# Mutating an antibody Fv against a MarR family regulator

The target was a DNA-binding MarR family transcriptional regulator from Actinomycetes.

Target sequence: MISFGPELVGRTEKTLGALLHRNLVDTGLDEREYVTLRVASTLTSTEDLSDAVFARAHFTEAAELVATLTERGLLSHGRLSPTGSALLDRILSRAAGQSAAIWSGLPDADVATTTRVLNTVLARADAVLSE

Starting Fv, numbered sequentially along each chain: VH: EVQLLESGGGLVQPGGSLRLSCAASGFTISNNAMSWVRQAPGKGLEWVSTISKSFGKTYDAESVKGRFTISRDNSKNTLYLQMNSLRAEDTAVYYCAKLDFDPDNPMGGDYFDPWGQGTLVTVSS VL: QSALTQPRSVSGSPGQSVTISCTGTRSDVGNFNYVSWYQQHPGKAPKVIIYDDSKRPSGVPDRFSGSKSGNTASLTISGLQAEDEADYYCSALGSERWLFGGGTKVTVL

Folding the sequences together gives this model.
Amino acid sequence: MISFGPELVGRTEKTLGALLHRNLVDTGLDEREYVTLRVASTLTSTEDLSDAVFARAHFTEAAELVATLTERGLLSHGRLSPTGSALLDRILSRAAGQSAAIWSGLPDADVATTTRVLNTVLARADAVLSE
Amino acid sequence: EVQLLESGGGLVQPGGSLRLSCAASGFTISNNAMSWVRQAPGKGLEWVSTISKSFGKTYDAESVKGRFTISRDNSKNTLYLQMNSLRAEDTAVYYCAKLDFDPDNPMGGDYFDPWGQGTLVTVSS
Amino acid sequence: QSALTQPRSVSGSPGQSVTISCTGTRSDVGNFNYVSWYQQHPGKAPKVIIYDDSKRPSGVPDRFSGSKSGNTASLTISGLQAEDEADYYCSALGSERWLFGGGTKVTVL
């Protein structure tokens, strides 16, 4: 059992990332491109996509990723295109059974506590990063 | 059994508004992209609007952009089309359709399956 | 004017084959855009008969076949039967919107 802390969070992220790579096989996307499309899917009307990708994913190549995905027709005018949205939905549908196996059935109280704690850690890490 | 049932069509004057509903059964509407497709009398099929599955992104045909709004109510398992500033050229049968794809070929395309029976909208003085 | 070009009508006698073309731009129909085909009998909703250029849904007879070459998709109905008399539409998702062809009326003589 891994104790709560950076190792547990990191191992969890790496393991979920390995599943993501498997689900991206034959999609024509790598992980950074997929994450860029995911950021685009939640972008508010006032946000700039390149800025949001850099802020949320810390990709220094955010502008290049946006340009590449735009040339492929997956983004349009800094937003998710209908083609990009359809591709993203198909990838998420491929992952749906895995997602259910991993995330369903967790006790509500544990999920609520984990949410609060991880958001606290995230906010503190973001504050340190901004110094 | 997967079914789609449209309602809310009728006669409306130019400049008027109408809200169409599409009740889904046999599947969860939030787990699928959904579309409205219309057909003017004696004419072909014309795509109107799509709402995406995962994040509710909406895409509208240029002819209806700014006037029509696709939406869904997941608690009622129902798709809507709010139509404002209606024009005579909006007269058509309006179909609700689910977008589907082959789960064994996620790099394939989406296609419309199933379709509802349609509801007639007539825009006339 | 539709973004995908289909012939207005085709006809054939029972047992013959007819082919319906669907032509678009490279960006709308080419290697990256899958084509689907819909059959519509009078007064009825459309029904998908071909998806992913050439695949048939369960329950669609194997006399219906689809193909795509370059910017043109084709629907072929072999062994033509009276119930095949209907309107047929192709469709593809372009980069900005869903597209339909203008429709083709198949007449069985």

All structures and outcomes here are model predictions, untested by experiment.

## Trial 1: VH K57L

VH K57, in CDR-H2, lay against target S41 and hydrogen-bonded to its backbone. With leucine there, computed binding went up, and the variant became the incumbent. L57 packed against target L80, so a nonpolar contact probably outweighed the lost hydrogen bond.

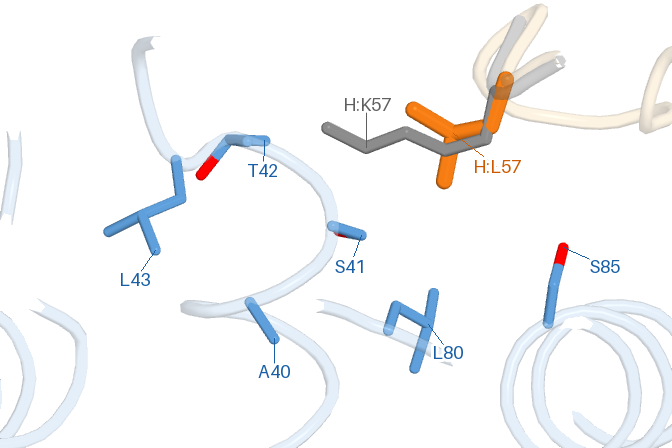
VH K57L near target S41 and L80, with the old side chain gray, the new one orange and target residues blue. These views use one predicted model apiece and draw its polar contacts as dashes; the text follows the consensus of the predictions, so the two can differ.

## Trial 2: VH K53Y, Y59S and G109Y

In CDR-H2, K53 contacted target D89 and hydrogen-bonded to S93, while Y59 covered target L80, S81, P82 and S85. G109, in CDR-H3, grazed target R90. Computed binding went down sharply, and the incumbent stayed. No reliable pose emerged, leaving the cause unresolved.

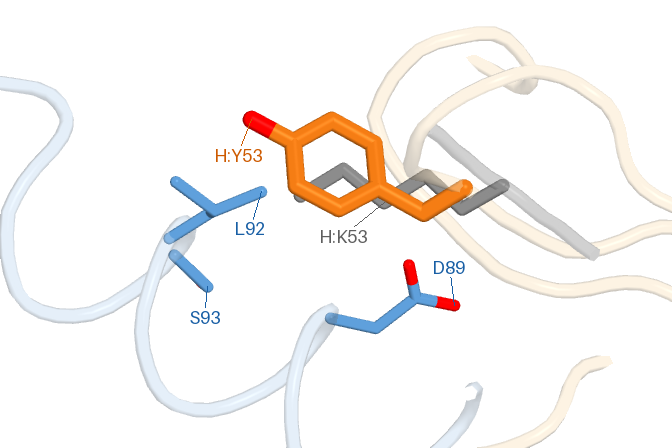
VH K53Y beside target D89, L92 and S93.

## Trial 3: VH F55I and F101K

F55, in CDR-H2, rested on target R38, S41, L88 and L92, and F101, in CDR-H3, on target R90 and S93. The pair was rejected after a large fall in computed binding. The complex could not be modelled with confidence, though lost aromatic packing or a lysine near target R90 could have contributed.

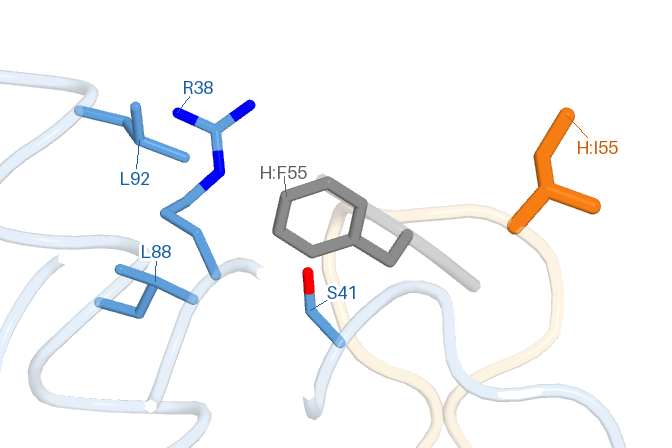
VH F55I, overlaid on the incumbent's pose, with target R38, S41, L88 and L92.

## Trial 4: VH K53A and P106L

K53 still contacted target D89 and S93, and P106, in CDR-H3, lay against target R90 and R94. Computed binding went up, making this the incumbent. A53 kept the backbone hydrogen bond to target D89 but lost S93. L106 retained proline's contacts and also reached target T27 and I91. That wider packing may explain the gain, although neither mutation was tried alone.

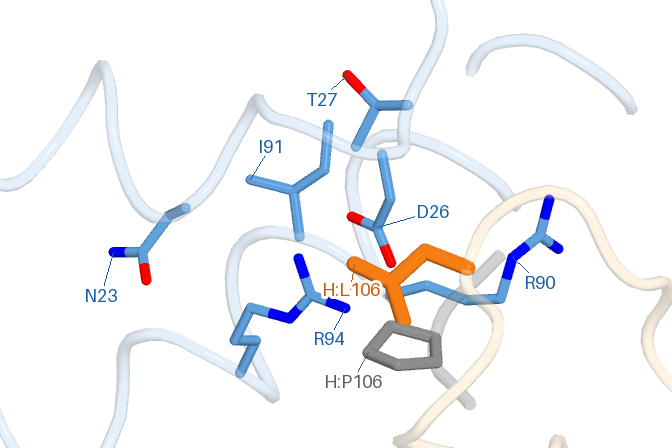
VH P106L among target T27, R90, I91 and R94.

## Trial 5: VH Y59S, VL S95R and R97V

VH Y59 hydrogen-bonded to the backbone of target L80 and S81 and packed on S81, P82 and S85. In CDR-L3, VL S95 and R97 only brushed that patch. Down went computed binding, by a wide margin, and the mutations were dropped. VH S59 and VL V97 had no stable contacts, and VL R95 stayed peripheral. Losing the tyrosine's ring and long reach was the likeliest cause.

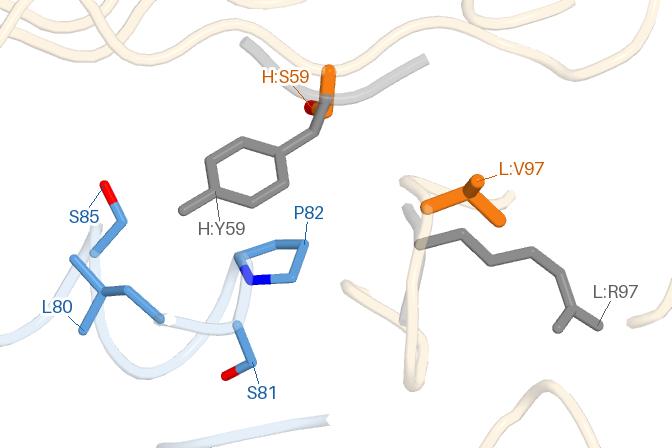
VH Y59S and VL R97V near target L80, S81, P82 and S85.

## Trial 6: VH A53N and VL E96I

VH A53 contacted target D89, and VL E96, in CDR-L3, hydrogen-bonded to target S76. The incumbent held, as computed binding went far down. VH N53 kept alanine's contacts, but VL I96 could not replace the bond to S76. VH L57 also came away from target S41 and L80, suggesting a wider disturbance that new CDR-H3 contacts with target D26 did not offset.

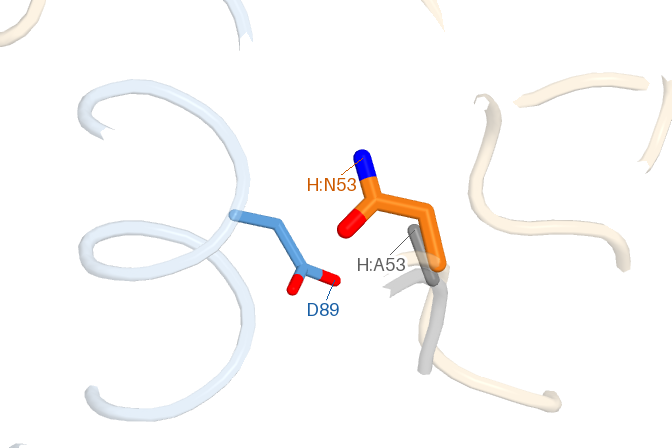
VH A53N beside target D89.

## Trial 7: VH F55L and VL L93S

VH F55 lay across target R38, S41, T42, L88 and L92, while VL L93, in CDR-L3, packed on target P82 and T83. Computed binding went down steeply, so neither mutation was kept. VH L55 shifted toward target S85 and D89, abandoning R38, S41 and T42, and VL S93 merely skimmed target T83. Both smaller side chains probably covered their patches less well.

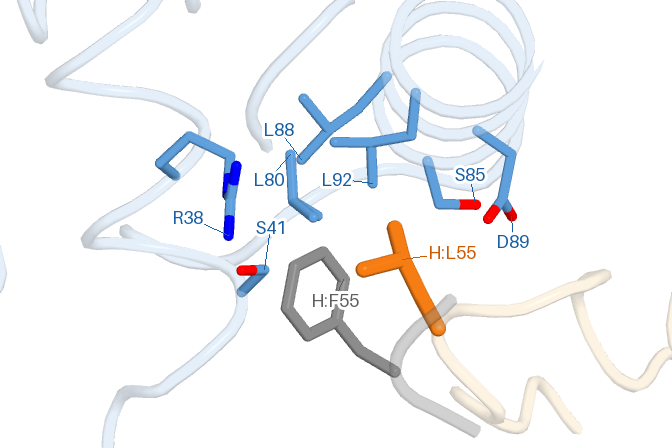
VH F55L with target R38, S41, S85, L88, D89 and L92.

## Trial 8: VH A33M and M107S, VL S95T

VH A33, in CDR-H1, scarcely reached target D89, VH M107 packed on target T27, and VL S95 skirted target S81 and P82. Together the mutations sent computed binding up, giving a new incumbent. VH M33 extended over target S85, A86 and D89, and VH S107 formed a backbone-to-backbone hydrogen bond with target D26. VL T95 remained marginal, while VL W98 gained target P82. Added helix packing and a better-seated CDR-H3 may both have helped.

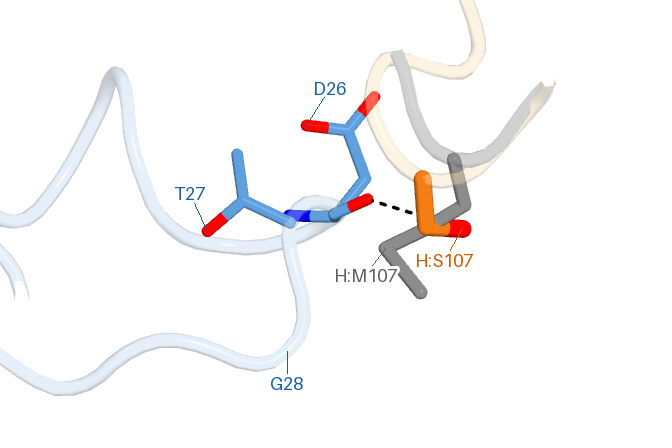
VH M107S beside target D26 and T27.

## Trial 9: VH S107A

S107 held target D26 through its backbone. Computed binding was essentially unchanged, and serine was retained. A107 made the same bond, suggesting that the hydroxyl was dispensable.

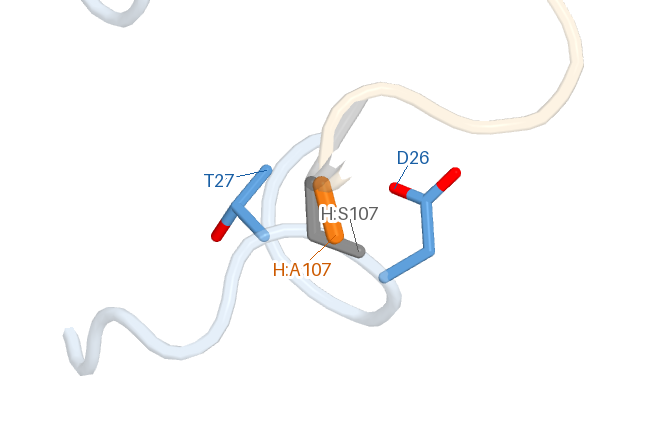
VH S107A beside target D26 and T27.

## Trial 10: VH F101D and L106Y

F101 packed on target R90 and S93, and L106 spanned target D26, T27, R90, I91 and R94. The variant was discarded because computed binding went down heavily. D101 gained a salt bridge to target R90, but Y106 packed only on target T27, and the loop lost backbone bonds to target D26 and R94. The charge pair apparently could not compensate for a poorer fit.

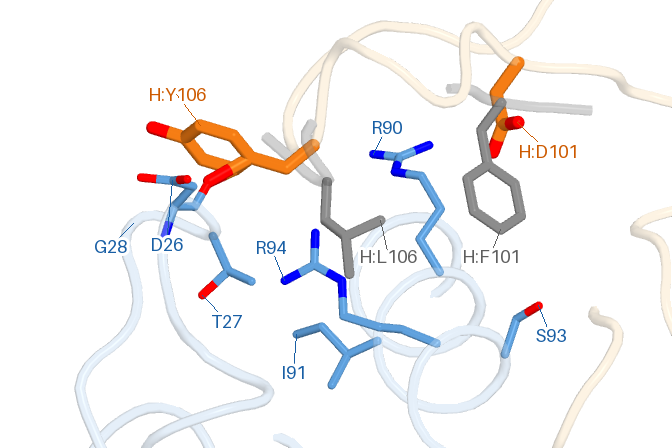
VH L106Y and F101D near target T27, R90, S93 and R94.

## Trial 11: VH S54G, F101L and S107F

The backbones of S54 and S107 bonded to target D89 and D26 respectively, and F101 lay on target R90 and S93. A large drop in computed binding left the incumbent in place. Without a dependable pose, no single mutation could be blamed.

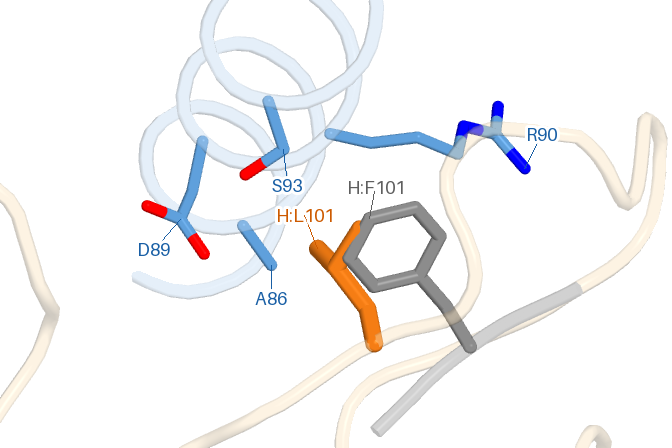
VH F101L near target D89, R90 and S93.

## Trial 12: VH N105P and G108T, VL L93G

VH N105 grazed target D26 and R94, VH G108 made a backbone bond to target R90, and VL L93 covered target P82 and T83. Computed binding went a long way down, and the set was rejected. VH P105 and T108 preserved their predecessors' contacts, but VL G93 lost its hold. Neighboring CDR-H3 bonds to target D26 and R94 also vanished, so loop distortion may have compounded the missing leucine.

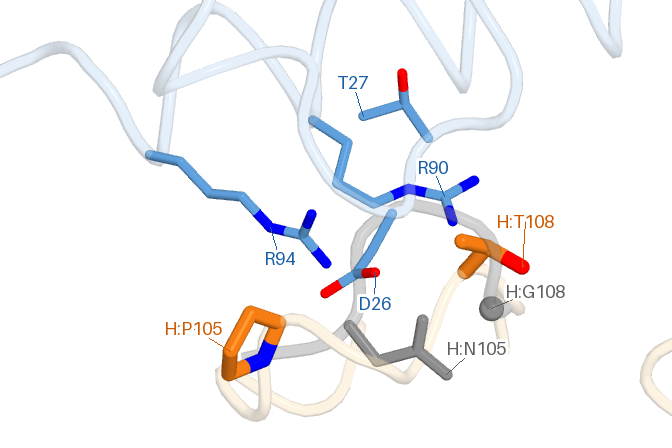
VH N105P and G108T near target D26, R90 and R94.

## Trial 13: VH Y59E and G108D

Y59 bonded to the target L80 backbone and packed on S81, P82 and S85, while G108 bonded to target R90. With both made acidic, computed binding went down greatly, and the incumbent remained. E59 touched only target P82, and D108 made no lasting contact, despite a charge complementary to target R90. Shape probably mattered more than charge here.

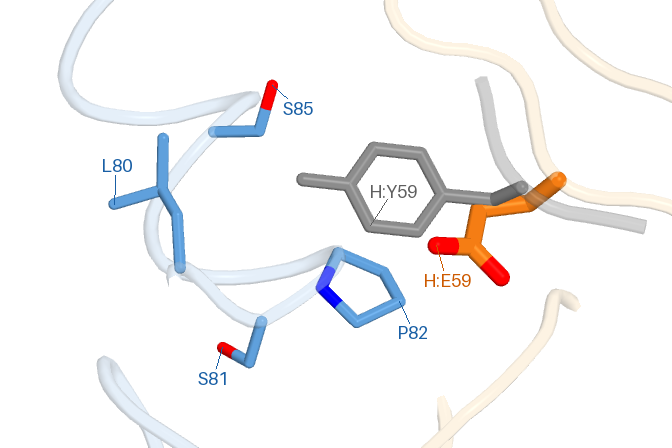
VH Y59E beside target L80, S81, P82 and S85.

## Trial 14: VH M33S and L106P, VL Y34D

VH M33 packed on target S85, A86 and D89, and VH L106 bridged the target's D26 loop and R90 helix. VL Y34, in CDR-L1, had no consistent contact. Computed binding went down, and the variant was set aside. VH S33 traded packing for a hydrogen bond to target D89, VH P106 kept only target T27 and R94, and VL D34 stayed clear. Reduced packing was a plausible cause.

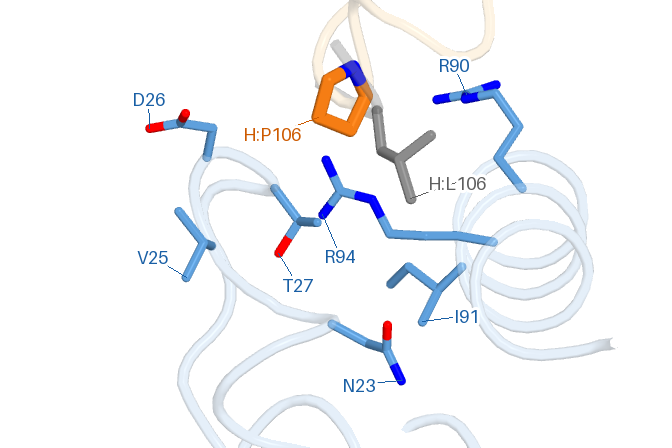
VH L106P among target D26, T27, R90, I91 and R94.

## What the predictions favor

The best design came from trial 8 and carried VH A33M, K53A, K57L, P106L and M107S with VL S95T. Its computed binding was far above the start, with a confidently modelled interface.

Final sequence: VH: EVQLLESGGGLVQPGGSLRLSCAASGFTISNNMMSWVRQAPGKGLEWVSTISASFGLTYDAESVKGRFTISRDNSKNTLYLQMNSLRAEDTAVYYCAKLDFDPDNLSGGDYFDPWGQGTLVTVSS VL: QSALTQPRSVSGSPGQSVTISCTGTRSDVGNFNYVSWYQQHPGKAPKVIIYDDSKRPSGVPDRFSGSKSGNTASLTISGLQAEDEADYYCSALGTERWLFGGGTKVTVL

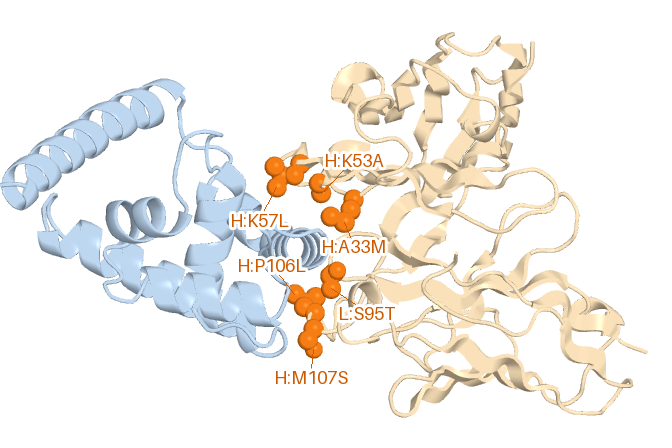
The final complex, with the target pale blue, the binder pale orange and mutated side chains as orange spheres.

The predictions favored broad packing along the target helix from P82 to R94 and its flanks. Aromatic rings suited VH 55, against target R38, S41, T42, L88 and L92; VH 59, over target S81, P82 and S85; and VH 101, against target R90 and S93. Aliphatic side chains suited VH 33 near target A86, VH 57 at target L80, VH 106 between target T27 and I91, and VL 93 at target P82.

Polar anchoring came largely from backbone, with VH 53 and 54 holding target D89, and CDR-H3 holding target D26, R90 and R94. Small residues sufficed at VH 53, 107 and 108. VH D110 paired with target R90, and VL E96 with target S76.

The changes to avoid were replacing those aromatics, shrinking VL L93, and trading packing for acidic groups near target R90. Each appeared only alongside other mutations, so these cautions remain inferences.